Interviewer: The target is an ArsR family transcriptional regulator from Thermodesulfobacteriota, possibly a single domain.

Target sequence: METLAFFFKALADPTRLRILRCLTHGELCVCDIMAALDMPQSTVSRHLATLRHAGLVAGRRGGKWMYYRLAEQDSHLAGSVAEMLTGPGSPLHDFPEARGDESRLRHHFETKDAAKCD

Starting minibinder: SEELEKLKERVLAEIIIFMIIFSYYFDEDGLEILERALERFSERFKKTESEEEVFKAAKEFIDELEEAFPGDEKLQKLIEELRRRIEKLEN

All structures and binding outcomes here are computer predictions, not measurements.

Claim: the p.Glu9Leu + p.Ala13Gly + p.Glu39Asp + p.Phe45Tyr variant binds better than the starting design. Agree or disagree?

Designer: Disagree; it's predicted to bind worse, with no reliable bound arrangement. Binder Glu9 and Ala13 originally just graze the target, and Glu39 and Phe45 make no lasting contact, so the contacts don't explain it.

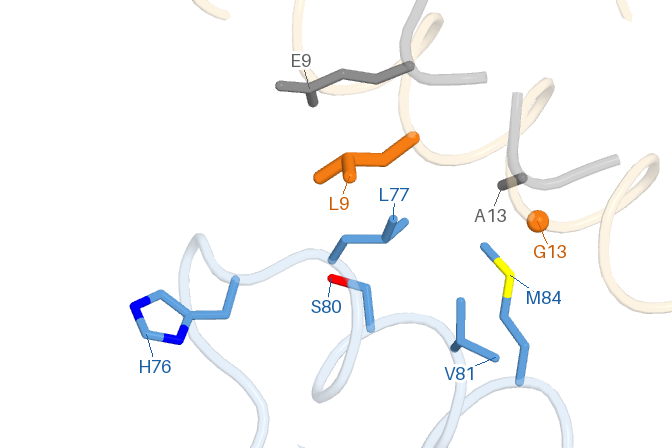
Binder p.Glu9Leu + p.Ala13Gly near target His76, Leu77 and Met84, with old side chains gray, new ones orange and target residues blue. Throughout, dashed lines are the polar contacts of just the one model drawn; the text goes by what most predictions agree on, which may be fewer bonds.

Interviewer: Sort p.Leu12Tyr + p.Glu14Asp + p.Ser23Arg + p.Tyr24Glu: stronger binder, weaker binder, or no change?

Designer: A weaker binder, computationally, without a dependable pose. In the incumbent, our best design so far, Leu12 rests against target Leu4 and Leu77, and Tyr24 against target Phe95 and Pro96. More polar replacements may suit those greasy surfaces poorly.

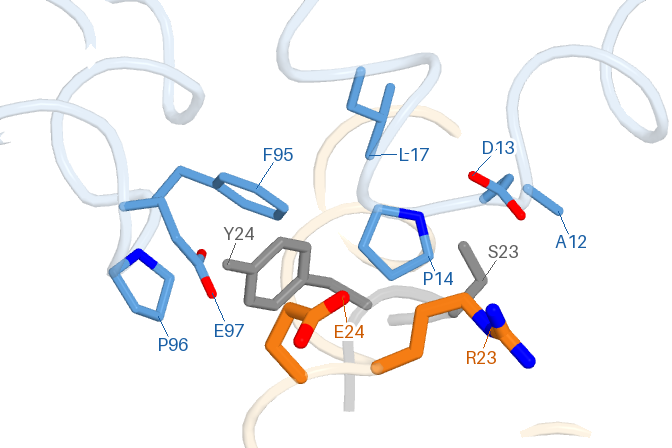
Binder p.Tyr24Glu + p.Ser23Arg near target Ala12, Phe95 and Pro96.

Interviewer: How does p.Ile16Ala affect the bound state?

Designer: The modelled state is destabilised, and its geometry becomes uncertain. Ile16, on the binder's first helix, leans on target Val81, a hydrophobic contact this design may depend on.

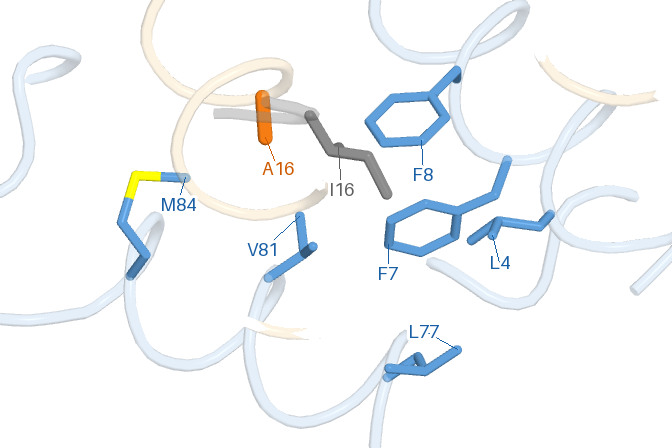
Binder p.Ile16Ala near target Phe8, Leu77 and Val81.

Interviewer: Explain what p.Ile16Val + p.Ser23Asp does to binding.

Designer: It impairs predicted binding, leaving no trustworthy pose. Valine shortens the side chain facing target Val81, while aspartate puts a charge near target Ala12. Either could be responsible.

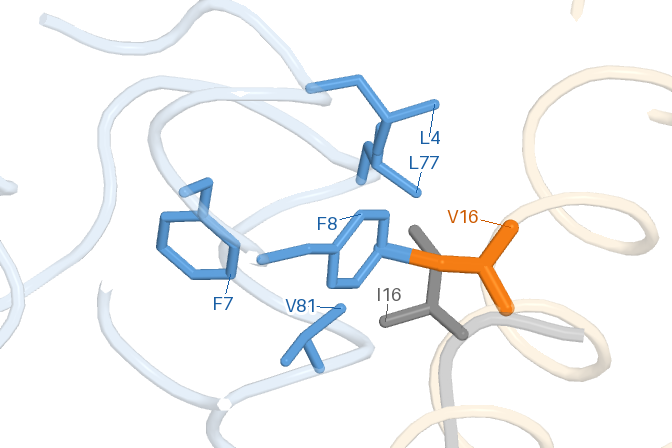
Binder p.Ile16Val near target Phe8, Leu77 and Val81.

Interviewer: What does p.Ala13Gly alone do to the strength of the complex?

Designer: Weakens it in the prediction, and the binder's placement becomes unclear. Ala13 only brushes target Met84, which explains little. Glycine's flexibility might loosen the first helix in this design.

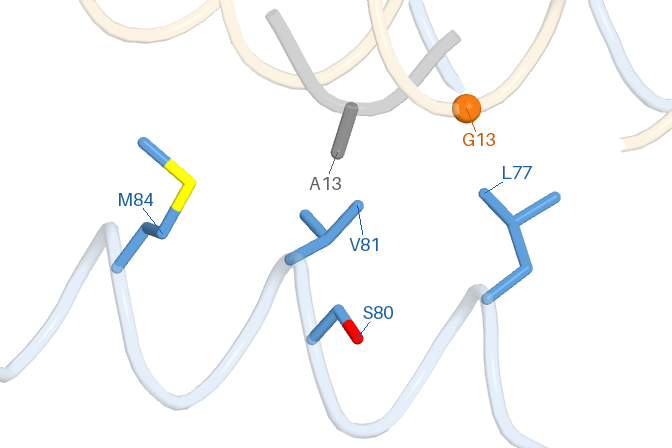
Binder p.Ala13Gly near target Ser80, Val81 and Met84.

Interviewer: Weaker or stronger: the binder with p.Met19Ile + p.Leu31Arg + p.Leu38Ile + p.Ser42Val?

Designer: Predicted stronger, so this step gives a new incumbent. Binder positions 19 and 38 stay against target Phe8, and Ile19 adds target Ala12. On the second helix, Arg31 forms a salt bridge with target Asp13, and Val42 settles against target Leu4 and Ala5, where serine hardly reached. Broader nonpolar coverage and the charge pair may both help.

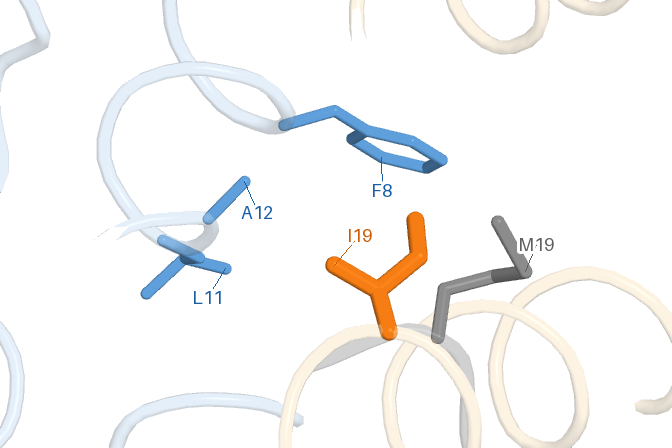
Binder p.Met19Ile near target Phe8, Leu11 and Ala12.

Interviewer: Claim: p.Glu9Thr + p.Glu39Asp + p.Phe41Leu + p.Glu43Lys makes a better binder than the incumbent. Agree or disagree?

Designer: Disagree; it's predicted about equal, so the incumbent stays. Binder Thr9 trades a hydrogen bond to target His76 for contact with Leu77. Asp39 preserves a salt bridge to target Lys9, Leu41 loses target Phe8, and position 43 remains unengaged. Gains and losses may cancel.

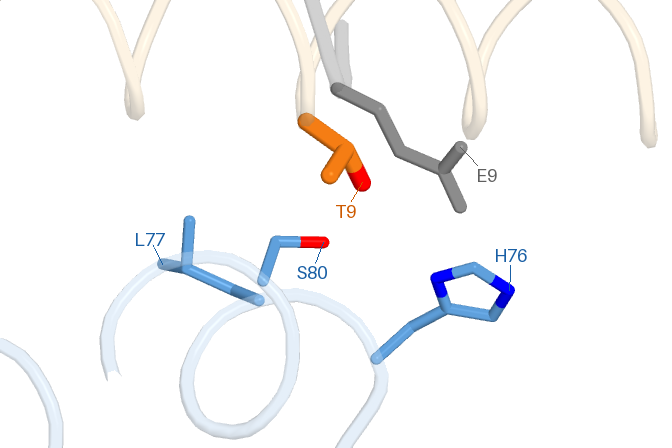
Binder p.Glu9Thr near target His76, Leu77 and Ser80.

Interviewer: Which bin takes p.Ile17Lys: stronger, weaker or unchanged?

Designer: A much stronger predicted binder, and we keep it. Like isoleucine, binder Lys17 lies against target Met84, but it also forms a salt bridge with target Glu83. Its long carbon stem and charged tip seem well matched to that pair. Nearby packing shifts too, with binder Ile16 moving from target Val81 to Leu11.

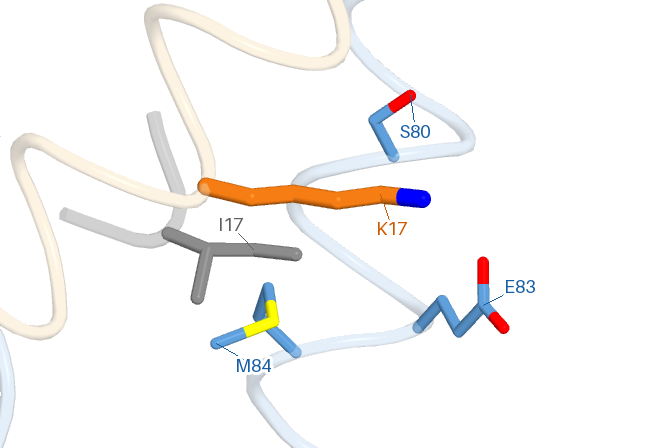
Binder p.Ile17Lys near target Ser80, Glu83 and Met84.

Interviewer: How would you characterise the bound state with p.Leu12Ile + p.Ala13Arg + p.Ile19Tyr + p.Ile21Leu?

Designer: Greatly destabilised in the model. Binder Arg13 gains polar bonds to target Ser80 and Glu83, and Ile12 and Tyr19 keep their predecessors' partners. However, Leu21 exchanges target Met84 for Leu92, and binder Arg31 loses its salt bridge. Tyrosine may be too bulky beside target Phe8 and Ala12, though nothing isolates it.

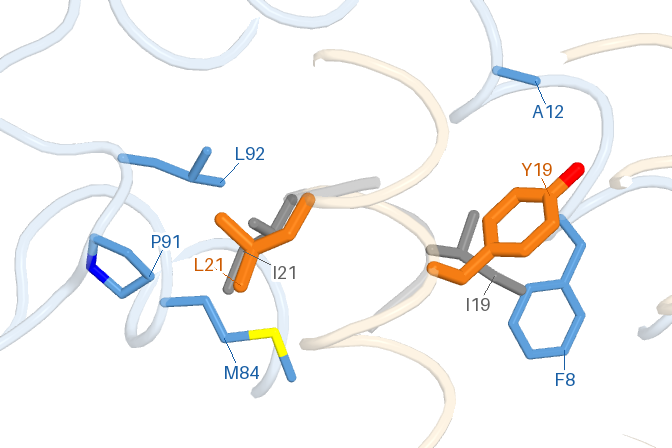
Binder p.Ile19Tyr + p.Ile21Leu near target Phe8, Ala12, Met84 and Pro91.

Interviewer: What does p.Glu9Gln + p.Ile20Val + p.Tyr24Trp + p.Glu39Met do to binding?

Designer: It sharply impairs computed binding. Binder Gln9 and Val20 retain the same neighbours, Trp24 adds target Arg18, and Met39 touches target Ala5 and Lys9 but gives up the salt bridge. These contacts don't account for so large a drop; perhaps tryptophan crowds its site or valine underfills its own.

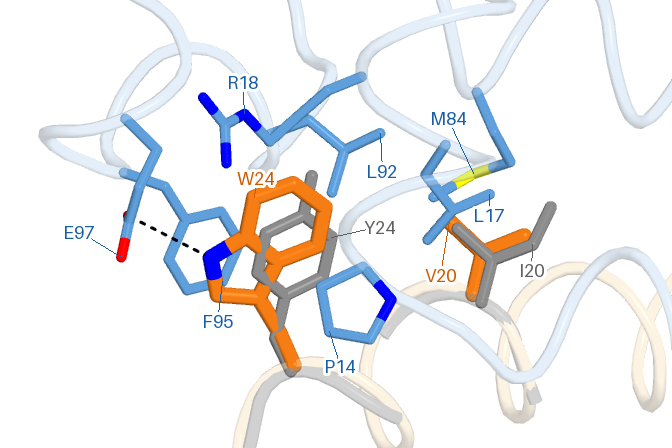
Binder p.Tyr24Trp + p.Ile20Val near target Leu17, Arg18, Met84 and Phe95.

Interviewer: What happens to the strength of the complex with p.Ile16Ala + p.Tyr24Leu?

Designer: It's predicted to strengthen, and both substitutions carry forward. Binder Ala16 keeps only target Phe8, while Ile19 and Ile20 take over target Leu11. Leu24 holds target Pro14 and Phe95, exchanging Leu17 and Leu92 for Pro91. Smaller side chains may let the helix seat differently. Alanine alone hurt the starting design, so its surroundings seem to matter.

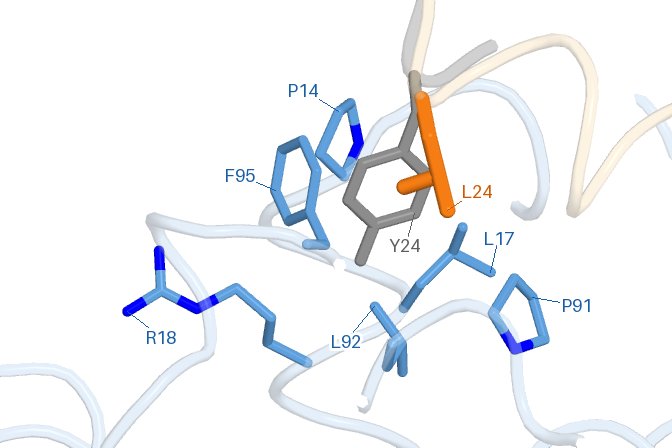
Binder p.Tyr24Leu near target Pro14, Pro91 and Phe95.

Interviewer: Weaker or stronger with p.Ser23Tyr?

Designer: Far weaker, by prediction. Serine simply sits against target Ala12. Tyrosine hydrogen-bonds to that residue's backbone and reaches target Asp13 and Pro14, but binder Ile19 loses target Leu11 and Ala12, and binder Leu12 loses target Leu77. The ring probably wedges the helix away.

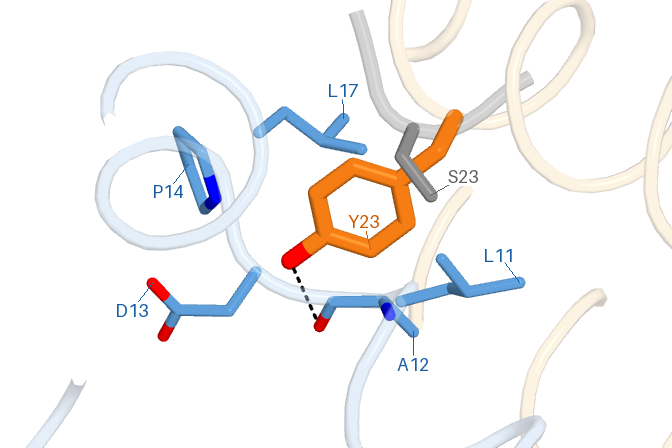
Binder p.Ser23Tyr near target Ala12, Asp13 and Pro14.

Interviewer: Claim: p.Glu9Gln + p.Ala13Gly + p.Glu35Val + p.Gln76Ser improves on the incumbent. Agree or disagree?

Designer: Agree, it's expected to bind better and becomes the incumbent. Binder Gln9 moves from touching target His76 to hydrogen-bonding with the backbone of Leu77. Val35 keeps target Lys9, Gly13 still only skims the surface, and Ser76 stays clear. Binder Lys17 pairs with target Glu83 in this model, while Arg31's salt bridge disappears. Glutamine and glycine both appeared in poorer variants, so neither is a general fix.

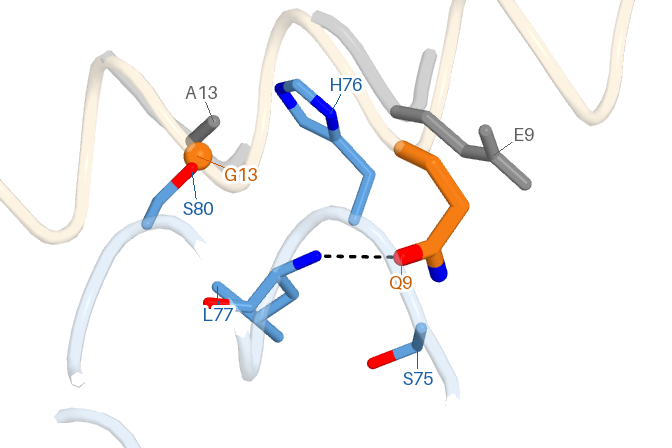
Binder p.Glu9Gln + p.Ala13Gly near target His76, Leu77 and Ser80.

Interviewer: Sort p.Asp63Asn + p.Ile79Val + p.Glu81Ala + p.Lys88Ala: stronger, weaker or no change?

Designer: No appreciable predicted change, so none is kept. These positions, on the binder's third and fourth helices, have no sustained target contact before or after.

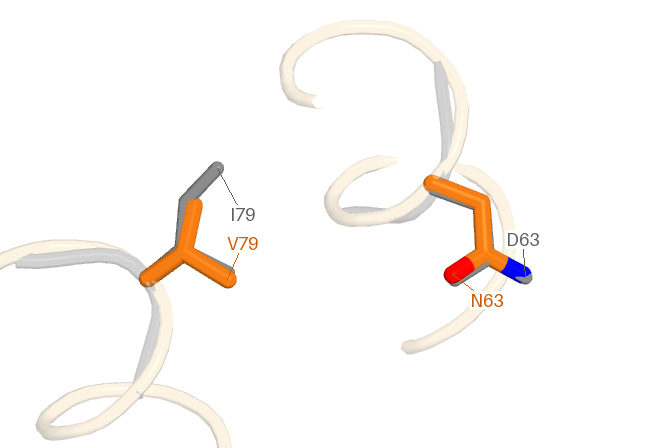
Binder p.Asp63Asn + p.Ile79Val, with no target residue close enough to draw.

Interviewer: What is the impact of p.Arg10Met + p.Leu12Phe + p.Leu34Pro + p.Ile38Leu on the bound state?

Designer: The computed state is destabilised. Binder Phe12 adds target Phe7 and Val81, and Leu38 keeps target Phe8. But Met10 loses target His76, and the polar bonds from binder Gln9 and Lys17 vanish. Pro34, which lacks a backbone hydrogen-bond donor, may also distort the second helix.

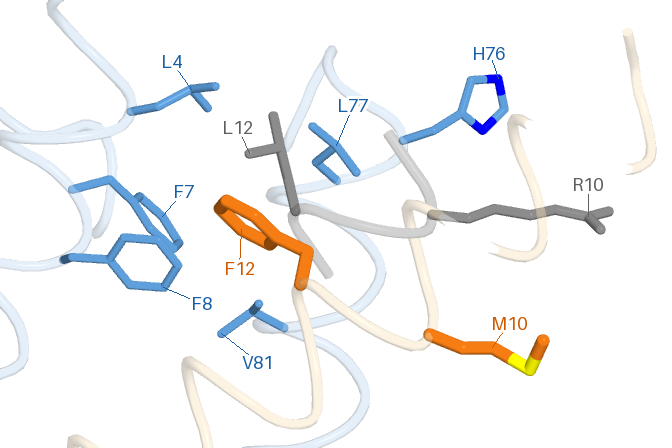
Binder p.Leu12Phe + p.Arg10Met near target Phe7, His76 and Val81.

Interviewer: Explain how p.Glu39Ala affects binding.

Designer: It leaves predicted binding about unchanged, and the incumbent stands. Alanine gives up both packing and a salt bridge with target Lys9. That pair apparently contributes little, perhaps because water competes for the charges.

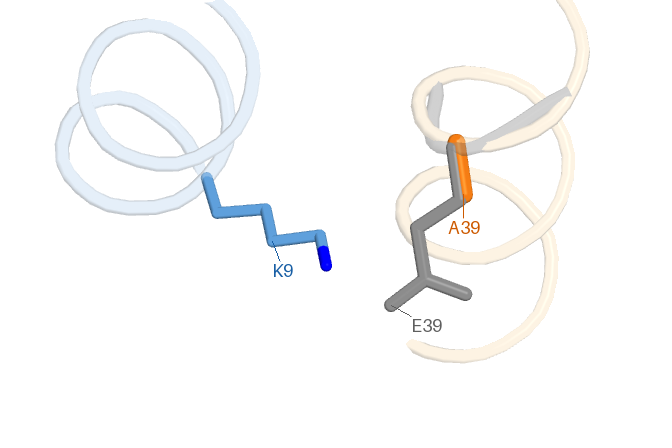
Binder p.Glu39Ala near target Lys9.

Interviewer: What does p.Ile19Phe + p.Val35Ala do to the complex's strength?

Designer: Weakens it, as modelled. Binder Phe19 touches the same target Phe8, Leu11 and Ala12, while Ala35 loses target Lys9. Binder Phe41 and Phe45 also come off target Phe8 and Leu4, so the larger ring or the lost valine may unsettle the second helix.

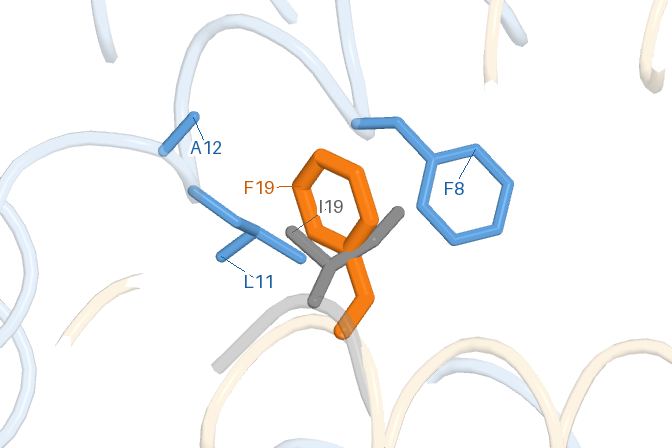
Binder p.Ile19Phe near target Phe8, Leu11 and Ala12.

Interviewer: Weaker or stronger: p.Gln9Asn + p.Ala16Lys + p.Ser23Ala + p.Leu24Val?

Designer: Predicted far weaker, with no credible pose. Lysine brings a charge where binder Ala16 meets target Phe8, and burying it would be costly. Shortening binder Gln9 and Leu24 could also sacrifice their contacts, and Ala23 removes a hydroxyl beside target Ala12.

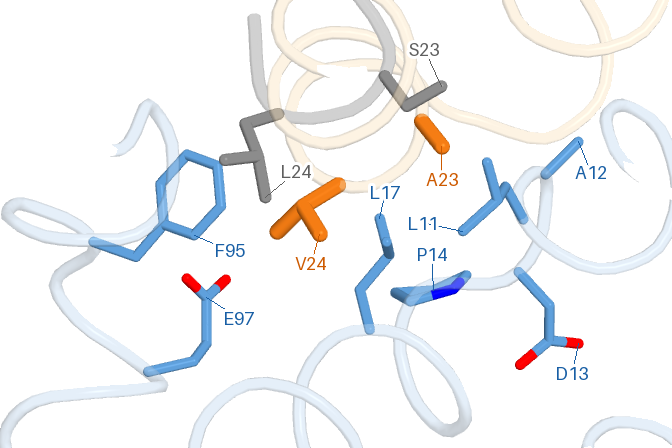
Binder p.Leu24Val + p.Ser23Ala near target Ala12, Pro14 and Phe95.

Interviewer: Which design is best overall?

Designer: The incumbent from step 13, which also carries the substitutions from steps 6, 8 and 11. It's predicted to bind far better than the start, with a confidently modelled interface.

Its sequence: SEELEKLKQRVLGEIAKFIIIFSLYFDEDGREILVRAIERFVERFKKTESEEEVFKAAKEFIDELEEAFPGDEKLSKLIEELRRRIEKLEN

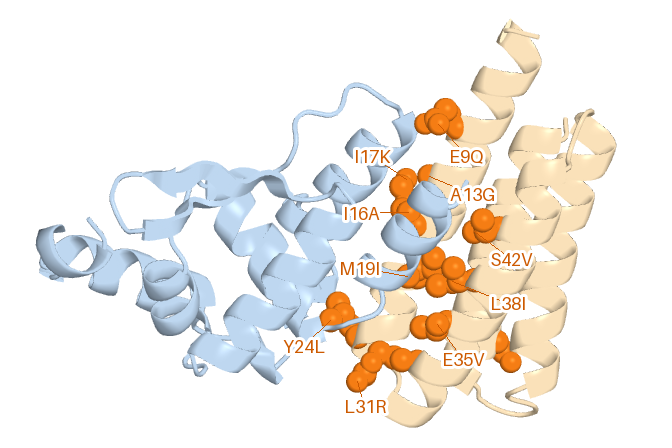
The final complex, with the target pale blue, the binder pale orange and side chains differing from the start as orange spheres.

Interviewer: What does this target want from a binder?

Designer: The predictions favor a closely fitted hydrophobic face on the first two helices. Binder Leu12, Ile15, Ala16, Ile19, Ile38 and Phe41 surround target Phe8, while Val42 and Phe45 cover target Leu4. Binder Ile20, Ile21 and Leu24 spread aliphatic side chains over target Leu17, Met84, Pro91 and Phe95.

Among polar contacts, they most clearly favor binder Lys17, spanning target Met84 and Glu83. Binder Gln9's bond to the target backbone may help, whereas Glu39's salt bridge looks dispensable.

They favor keeping binder position 23 small. With less certainty, since those substitutions came in groups, they disfavor aromatic rings at 19, charge at 16 or 24, and proline at 34. Shrinking position 13 or 16 is predicted to hurt the starting design, and looks acceptable only alongside other changes.